Design review of an antibody Fv against the alkyl hydroperoxide reductase AhpD

The starting design is an antibody Fv that sits across helices and loops of AhpD, an alkyl hydroperoxide reductase from Bacteroidota. All structures and binding effects described here are computed, not measured, and may be mistaken. Residues are numbered sequentially along each chain.

Target sequence: MEKYLIPGRDDVSASDQVLFDTLEKRIGFVPNLYAYYAKNATALTDLLALENRKSSLNAKEKEVVNLVVSQYNGCKYCVSAHTQLALKRGFSDEQILEIRKGSATFDPKLHALAEFSLELSSKNGKVSEATKEQFFEAGYSEANMIDVVVLAGGRTMANYIHNLVGFEIDWPLAPGLE

Starting design: VH: QVQLQESGPGLVKPSETLSLTCTVSGFTDDILIVHWVRQAPGKGLEWLGVINTEEFDWYNTPFTSRLTISVDTSKNQFSLKLSSVTAADTAVYYCARIYDRYFDHWGQGTLVTVSS VL: EIVLTQSPDFQSVTPKEKVTITCRASQSINRFLHWYQQKPDQSPKLLIKHASTLVSGIPSRFSGSGSGTDFTLTINSLEAEDAATYYCQQFFQHPATFGQGTKLEIK

Co-folded model of the target and the binder:
């Protein structure tokens, strides 16, 4: 029970306290996922550096990748958090449920991204030639493809931490697919 | 020291909009995030919501259609508007600063009565 | 949402007694439960943060304990000025919620 306690601000290093303050300003609270990373001396800093890198993907595209990867990996935490981010970006509840299934038929470009992201995760990077061709034909570049891989990798790390630890979900819980 | 003070009209007619302002003084380098909480007479405390400057505005579910929270950073003022009020909205309204999941500073509160 | 249930709702107490107030959460909130004191016509005052950490300036007769779902506020030797309503609060997840309150009165 106590082994997986979430640290508060006073339980983390001085450098992570600064990151907690930044996260509270940005999000309105320190999400348990980020707080849990701070139980390791360097992990929160490195995670945030990866997440805050400049990317060729826009905010909507990032949430498509995040939702597809998180649903595939079975991370209820990240599906719940990124449902809220996707709502903020203008997706409807129905569109979010579709994206979680690996599809986005309401937007052909996002649909290609969702299918690519699902195969990327489910096939361990061995995306079929047909799916890669559809991704490029939808208007994505190799630079976009690299950014999808980086984002999916970082999201998978977060999915693994929650799936392994099972700390409580501090976001509104995402609905079931069914 | 950070201080918060609520202000606004004490009486609001049913179906109209309740409008309150929280003025913050003693601001330092600390992150300033202000939440709204209310307390009906003789009842407990009810969290209403918060505006986040970058990612999220969080409103308690019963209020999502009626509640608007905004900020004027030039005046260090936070505003609350609650539309279509009824007698059930009669309460003392507080603004409070969040810190590490608890409210460490509270305003004195302002009573708003909804009555004809 | 997380429901916090306090017990008792009301207690009439004698000075110098030990008083215990409990707060039960409907699901685990780790250690992120906080205690407030509210006197009539006043705003709430933070007493205990993160289940057991006493806030600076609060008398040492106040203490808190618990984690997960079961939490306790203790006043080890009640003083007359402790007559008030006590609330527990969580913001482990949205929305923030409060217990229904426990009113302490002096006999």
């Amino acid at each position: 029970m106590e082994k997986y306690l979430i640290p508060g601000r006073d339980d983390v290093s001085a450098s992570d306290q600064v990151l907690f303050d930044t996260l509270e300003k940005r999000i309105g609270f320190v999400p348990n996922l980020y707080a849990y990373y701070a139980k390791n001396a360097t992990a929160l800093t490195d995670l945030l550096a990866l997440e805050n890198r400049k990317s060729s993907l826009n905010a909507k595209e990032k949430e498509v990748v995040n939702l597809v990867v998180s649903q595939y990996n079975g991370c209820k935490y990240c599906v719940s958090a990124h449902t809220q981010l996707a709502l903020k970006r203008g997706f409807s509840d129905e569109q979010i449920l579709e994206i979680r299934k690996g599809s986005a038929t309401f937007d052909p470009k996002l649909h290609a991204l969702a299918e690519f992201s699902l195969e990327l995760s489910s096939k361990n990077g061995k995306v079929s030639e047909a799916t890669k061709e559809q991704f490029f034909e939808a208007g994505y570049s190799e630079a976009n493809m690299i950014d999808v891989v980086v984002l999916a990798g970082g999201r998978t790390m977060a999915n693994y931490i929650h799936n392994l630890v099972g700390f409580e979900i501090d976001w509104p819980l995402a609905p079931g697919l069914e | 020291q950070v201080q918060l003070q609520e202000s606004g009209p004490g009486l609001v007619k049913p179906s109209e909009t309740l409008s309150l302002t929280c003025t913050v003084s003693g601001f330092t380098d600390d992150i300033l995030i202000v939440h709204w909480v209310r307390q009906a007479p003789g009842k407990g405390l009810e969290w209403l919501g918060v505006i986040n400057t970058e990612e999220f505005d969080w409103y308690n579910t019963p209020f999502t259609s009626r509640l608007t929270i905004s900020v004027d950073t030039s005046k260090n003022q936070f505003s609350l508007k609650l539309s279509s009020v009824t007698a059930a909205d009669t309460a003392v309204y507080y603004c409070a600063r969040i810190y590490d999941r608890y409210f460490d500073h509270w305003g004195q509160g302002t009573l708003v009565t909804v009555s004809s | 949402e997380i429901v916090l249930t306090q017990s008792p709702d009301f207690q009439s107490v004698t000075p110098k007694e030990k008083v215990t107030i409990t707060c039960r959460a409907s699901q685990s909130i780790n250690r992120f439960l906080h205690w407030y004191q509210q006197k009539p016509d006043q705003s709430p005052k933070l007493l205990i943060k993160h289940a057991s950490t006493l806030v600076s300036g609060i008398p040492s007769r106040f203490s808190g304990s618990g984690s997960g779902t079961d939490f306790t506020l203790t006043i080890n030797s009640l003083e007359a000025e402790d007559a008030a309503t006590y609330y527990c609060q969580q913001f482990f997840q949205h929305p923030a919620t409060f217990g229904q309150g426990t009113k302490l009165e002096i006999k």

Heavy-chain CDR-H1 and CDR-H2 cover the target helix running through D21 to I27, with heavy-chain F56 and W58 reaching a patch around target L85, K88 and W171. CDR-H3 meets target R9, E24, N32 and D170. Light-chain CDR-L1 lies along the target from I6 to D11, and CDR-L3 meets target F29 and the loop from E168 to D170. Each variant is compared with the parent sequence, the best design up to that point.

Heavy-chain T53->Q + light-chain N30->V scores far below the parent sequence. Heavy-chain T53 only grazes target K25, while light-chain N30 rests against target I6 and hydrogen-bonds to its backbone. A valine side chain cannot make that bond, but the variant has no reliable modelled pose, and either mutation could be responsible.

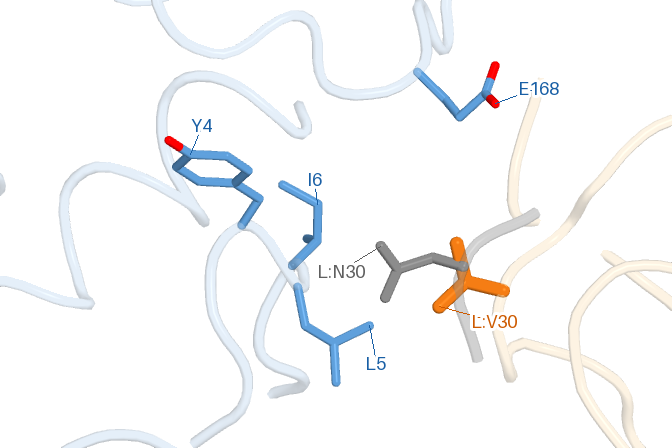
Light-chain N30->V beside target L5, I6 and E168, with the old side chain in gray, the new one in orange and target residues in blue. Dashes in these pictures mark polar contacts in a single prediction; the text goes by what most predictions agree on, which may be fewer bonds.

Light-chain S28->V, in CDR-L1, comes out far behind in the prediction. The serine hydrogen-bonds to target E168, and valine replaces its hydroxyl with a branched, nonpolar group. Losing that bond or disturbing the loop could explain the drop, though the complex is too uncertain to show which.

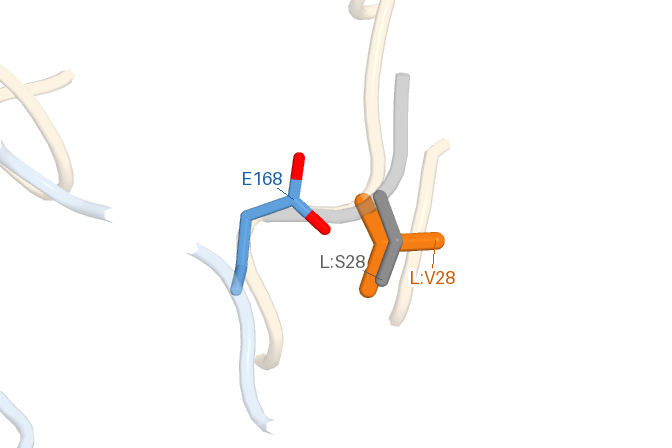
Light-chain S28->V with target E168.

With heavy-chain N52->M + D100->T, the design scores far below its parent. Heavy-chain N52 hydrogen-bonds to the backbone of target R26 and I27, while heavy-chain D100 lies against target G8 and R9 and bonds to the latter's backbone. Both short polar side chains seem suited to exposed main chain. The variant cannot be placed with confidence, and the two effects cannot be separated.

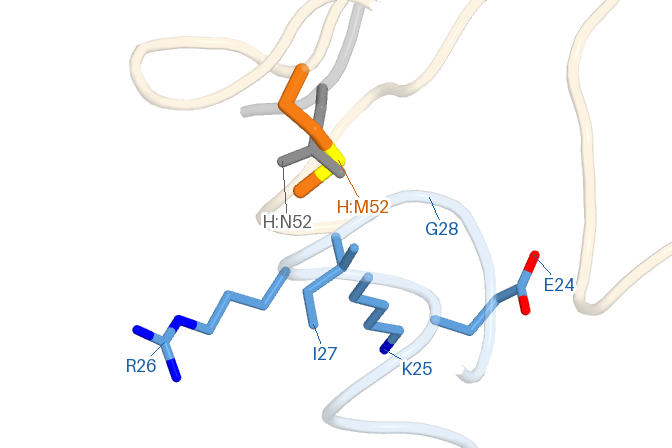
Heavy-chain N52->M beside target E24 through G28.

Heavy-chain I31->E comes out about level with the parent sequence and is not kept. The isoleucine, in CDR-H1, leans on target D21 and K25, whereas the glutamate finds no lasting partner, even with that lysine nearby. This packing appears to contribute little.

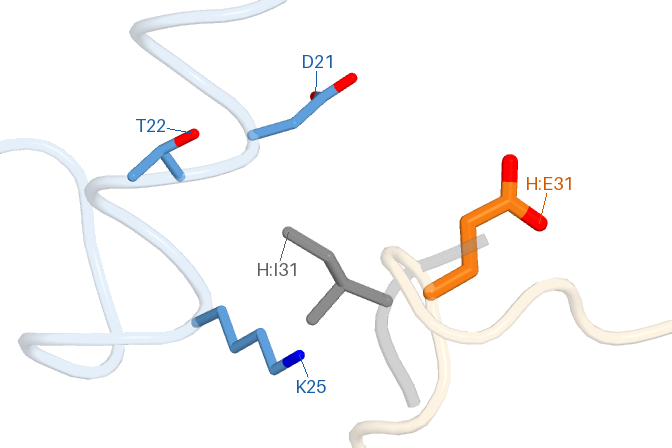
Heavy-chain I31->E near target D21, T22 and K25.

Heavy-chain F56->L + light-chain F92->R falls far behind in the prediction. Heavy-chain F56 nestles among target I27, L85, K88 and W171, and light-chain F92 lies against target N32 and E168. Leucine offers less surface and arginine adds a flexible charge, so lost aromatic packing is a plausible cause. No dependable pose is available to confirm it at either site.

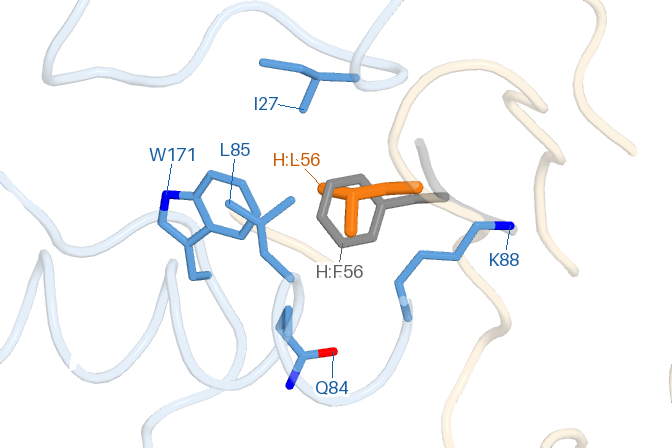
Heavy-chain F56->L among target I27, L85, K88 and W171.

Light-chain R31->W + F92->Y scores far below the parent sequence. Light-chain R31 forms a salt bridge with target D11 and a hydrogen bond to the backbone of target I6. Tryptophan gives up the charge, while tyrosine adds a hydroxyl to the ring beside target N32 and E168. Either might be costly, and the variant's own contacts are too uncertain to read.

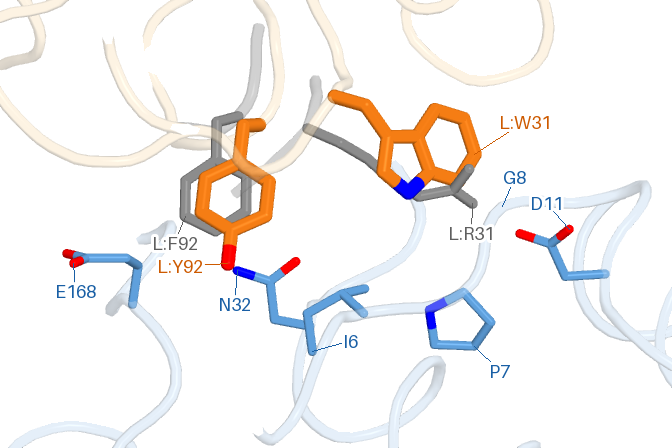
Light-chain R31->W + F92->Y with target I6, D11, N32 and E168.

For heavy-chain Y99->L + light-chain N30->L, the prediction is essentially unchanged, and the parent sequence stays. The heavy-chain tyrosine packs against and hydrogen-bonds to target R9, which its replacement only brushes. Light-chain L30 still touches target I6 but loses the backbone bond. Elsewhere, a backbone bond to target K88 shifts from heavy-chain E55 to D57, and heavy-chain W58 gains contact with that lysine. The bonds lost at the mutated sites seem dispensable or compensated.

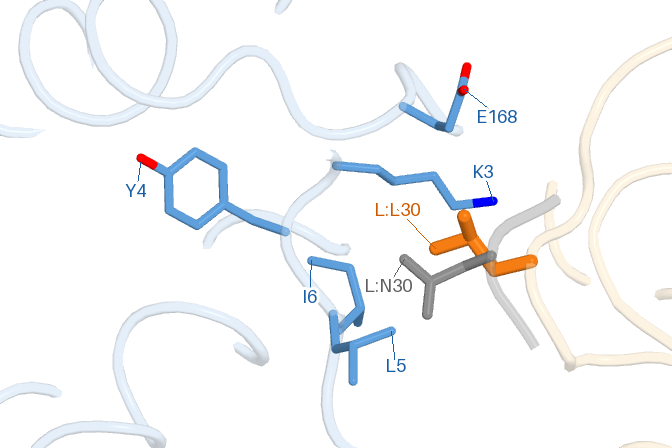
Light-chain N30->L near target Y4, L5, I6 and E168.

Light-chain N30->Q + H94->I comes out ahead in the prediction and becomes the parent sequence. The longer glutamine keeps the hydrogen bond to the backbone of target I6 and extends its packing to target L5. The isoleucine rests on target F29, as the histidine did, and its main chain now bonds to that of target D170. Light-chain F91 also reaches target F29, while heavy-chain R101 loses its bond to the backbone of target V30. A closer light-chain fit may explain the gain, but neither mutation can be credited alone.

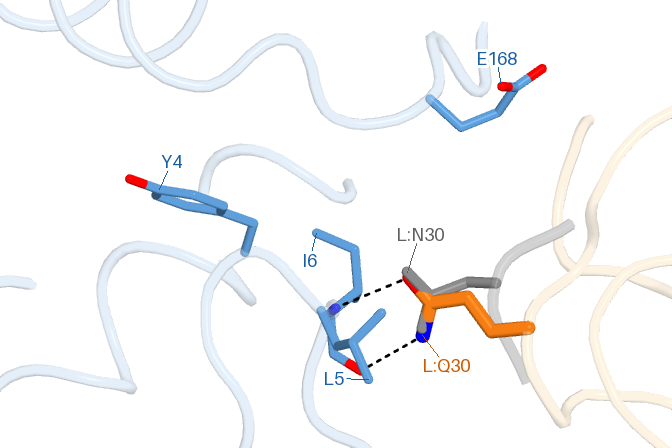
Light-chain N30->Q near target Y4, L5, I6 and E168.

Heavy-chain I33->Y + W58->M scores about the same as this parent and is set aside. Tyrosine contacts target K25 as isoleucine does. Methionine keeps the tryptophan's contacts with target W171 and P172 but gives up target F29 and Q84, and heavy-chain H35 gains a bond to the backbone of target G28. These changes may be minor or may offset one another.

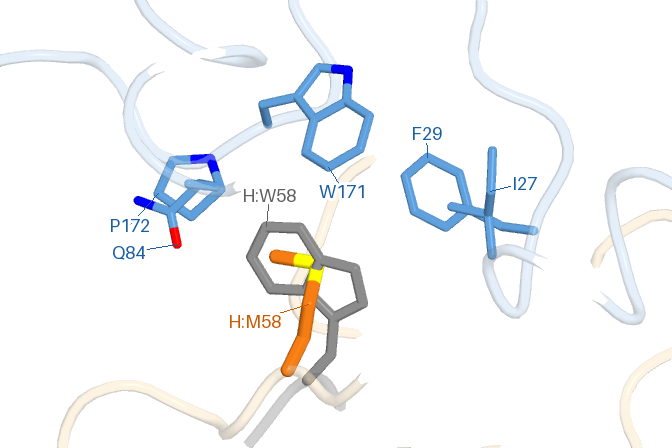
Heavy-chain W58->M among target F29, Q84, W171 and P172.

The variant heavy-chain D30->T + Y99->H scores above the parent sequence, and both mutations are carried forward. Heavy-chain D30 has a salt bridge with target K25, whereas the threonine makes no consistent contact. The histidine stays against target R9 without the tyrosine's hydrogen bond. Heavy-chain W58 trades target P172 for K88, and heavy-chain F56 loses target W171. These are mostly losses, so the contacts do not explain the improvement.

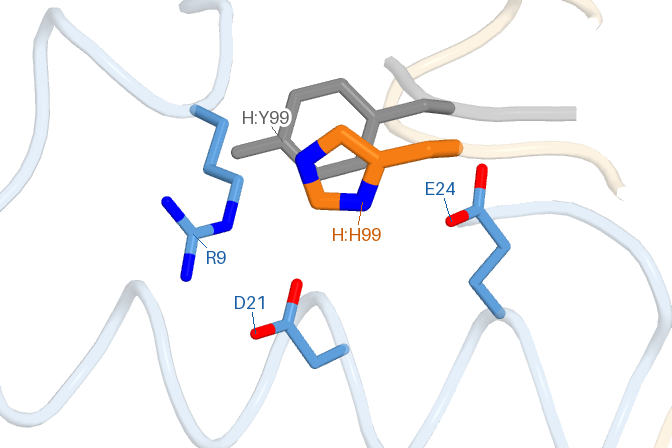
Heavy-chain Y99->H with target R9, D21 and E24.

Heavy-chain D100->R puts the design far behind in the prediction. The arginine keeps the packing against target R9 and the main-chain bond to target E24, and even adds a salt bridge with target D10. However, it brings a positive charge close to target R9, which also loses contact with heavy-chain H99. Repulsion and disturbed CDR-H3 packing probably outweigh the new charge pair.

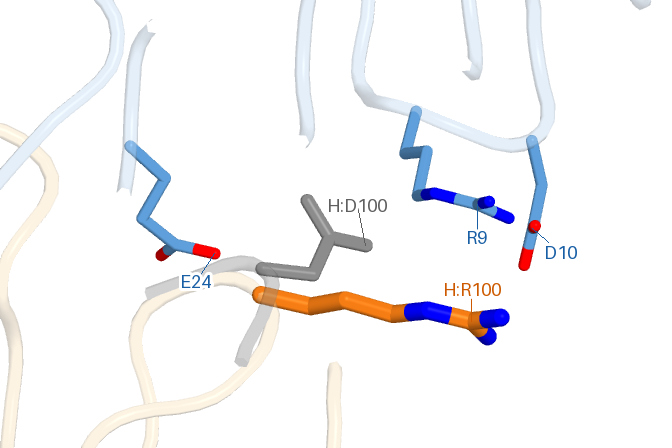
Heavy-chain D100->R with target R9, D10 and E24.

Heavy-chain D29->Y + E54->Y scores below the parent sequence. Heavy-chain D29 lies against target K25 and forms a salt bridge with it, while a tyrosine there has no stable contact. Heavy-chain Y54 settles against target R26, which the glutamate hardly reaches, and heavy-chain W58 picks up target F29. The added packing may not repay the lost salt bridge, although neither mutation is tested alone.

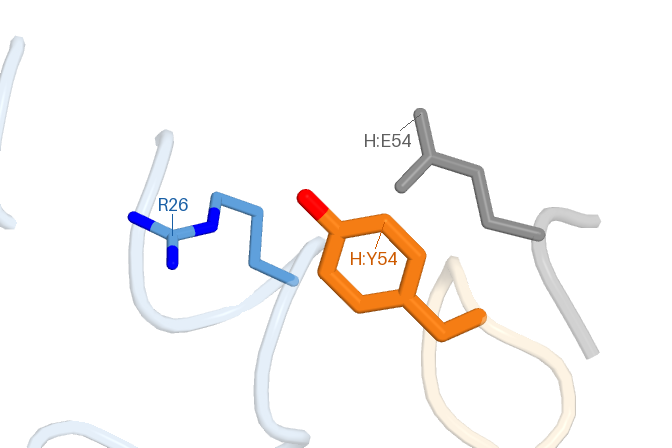
Heavy-chain E54->Y beside target R26.

With heavy-chain I33->T, the design comes out ahead in the prediction, and the mutation joins the parent sequence. Isoleucine sits against target K25 and G28, whereas threonine hydrogen-bonds to the backbone of target K25. Nearby, heavy-chain I31 gains contact with target R26. Main-chain carbonyls at the end of a helix often lack partners, which may be why a small hydrogen-bond donor does better here than packing alone.

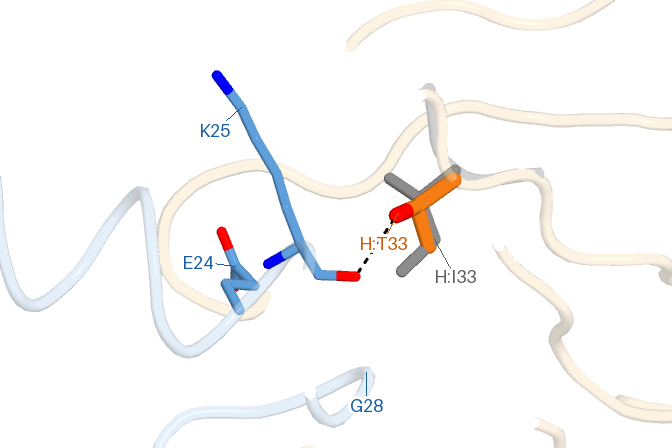
Heavy-chain I33->T beside target E24, K25 and G28.

Heavy-chain N52->Y + H99->N scores far below the updated parent. The tyrosine spreads over target K25 through G28 but forfeits the original bonds to the backbone of target K25 and R26. Heavy-chain N99 only skims target R9, where the histidine packs. Gains elsewhere, including a salt bridge from heavy-chain E55 to target R89, do not rescue it. Since similarly faint contact was tolerated with heavy-chain L99, suspicion falls more on position 52, without proof.

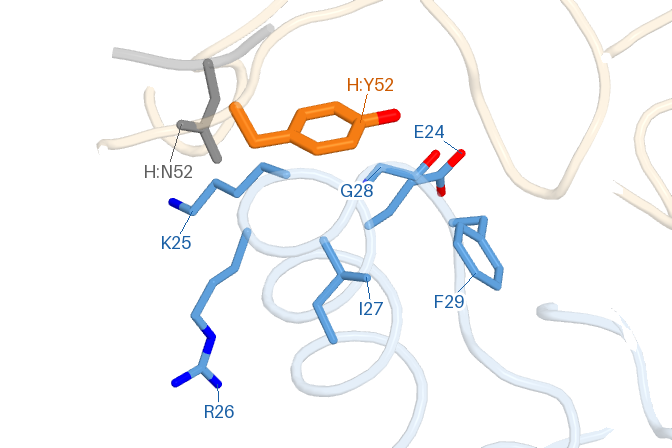
Heavy-chain N52->Y beside target E24 through F29.

Heavy-chain D57->N + light-chain F32->R comes out behind in the prediction. The asparagine reduces a salt bridge with target K88 to a hydrogen bond, keeping the main-chain bond. The arginine exchanges the ring's packing against target I6 and G8 for a bond to the I6 backbone and a salt bridge with target D11. Light-chain R31 loses its own bridge to that aspartate, so the variant appears merely to relocate one charge pair while sacrificing another and an aromatic contact.

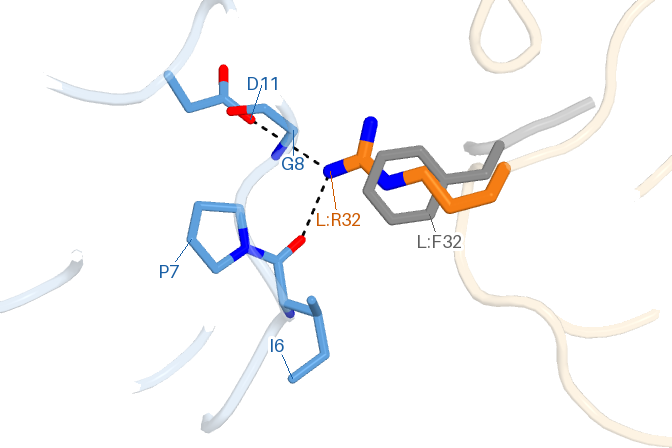
Light-chain F32->R near target I6, P7, G8 and D11.

Heavy-chain I98->V scores on a par with the parent sequence and is not adopted. The isoleucine, in CDR-H3, rests on target E24, and the shorter valine scarcely reaches it. That contact seems to matter little.

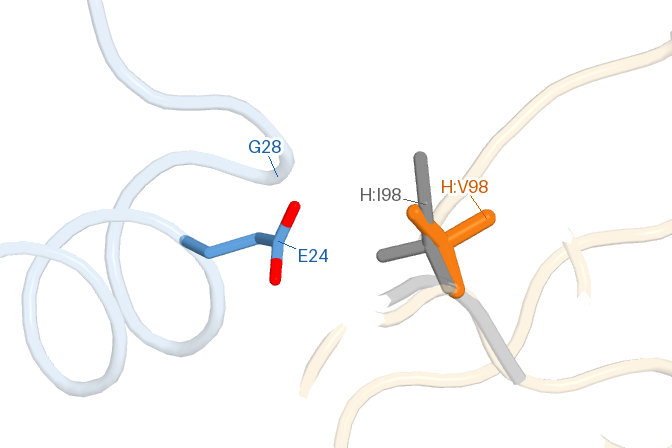
Heavy-chain I98->V near target E24 and G28.

The best design overall carries heavy-chain D30->T + I33->T + Y99->H and light-chain N30->Q + H94->I. It scores far above the starting design, and its interface is predicted with confidence.

Final design: VH: QVQLQESGPGLVKPSETLSLTCTVSGFTDTILTVHWVRQAPGKGLEWLGVINTEEFDWYNTPFTSRLTISVDTSKNQFSLKLSSVTAADTAVYYCARIHDRYFDHWGQGTLVTVSS VL: EIVLTQSPDFQSVTPKEKVTITCRASQSIQRFLHWYQQKPDQSPKLLIKHASTLVSGIPSRFSGSGSGTDFTLTINSLEAEDAATYYCQQFFQIPATFGQGTKLEIK

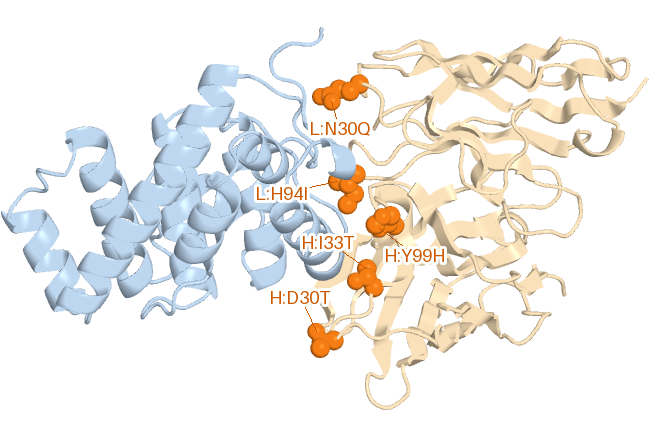
The whole final complex, with the target in pale blue, the binder in pale orange and side chains that differ from the start as orange spheres.

Against this target, the predictions favor small polar side chains facing the exposed backbone of target K25 and R26. Heavy-chain T33 is the one improvement isolated by a single mutation, and both variants that put a larger residue in place of heavy-chain N52 fall far behind, each with a second mutation. Light-chain Q30 and I94, favored as a pair, also bond to target backbone, at I6 and D170. Beside target R9, the predictions favor keeping heavy-chain D100 and avoiding arginine there, with heavy-chain H99 favored together with T30. Light-chain S28, near target E168, is strongly preferred to valine.

Paired mutations give less direct support for keeping phenylalanine at heavy-chain 56, against target I27 and L85, and at light-chain 32 and 92, around target I6. The same holds for the salt bridges from heavy-chain D29 to target K25, heavy-chain D57 to target K88 and light-chain R31 to target D11. Heavy-chain 31 and 98 look more forgiving. Overall, the predictions favor preserving these backbone bonds, rings and charge pairs over trading them for extra bulk or a new salt bridge, especially one that places a positive charge next to target R9.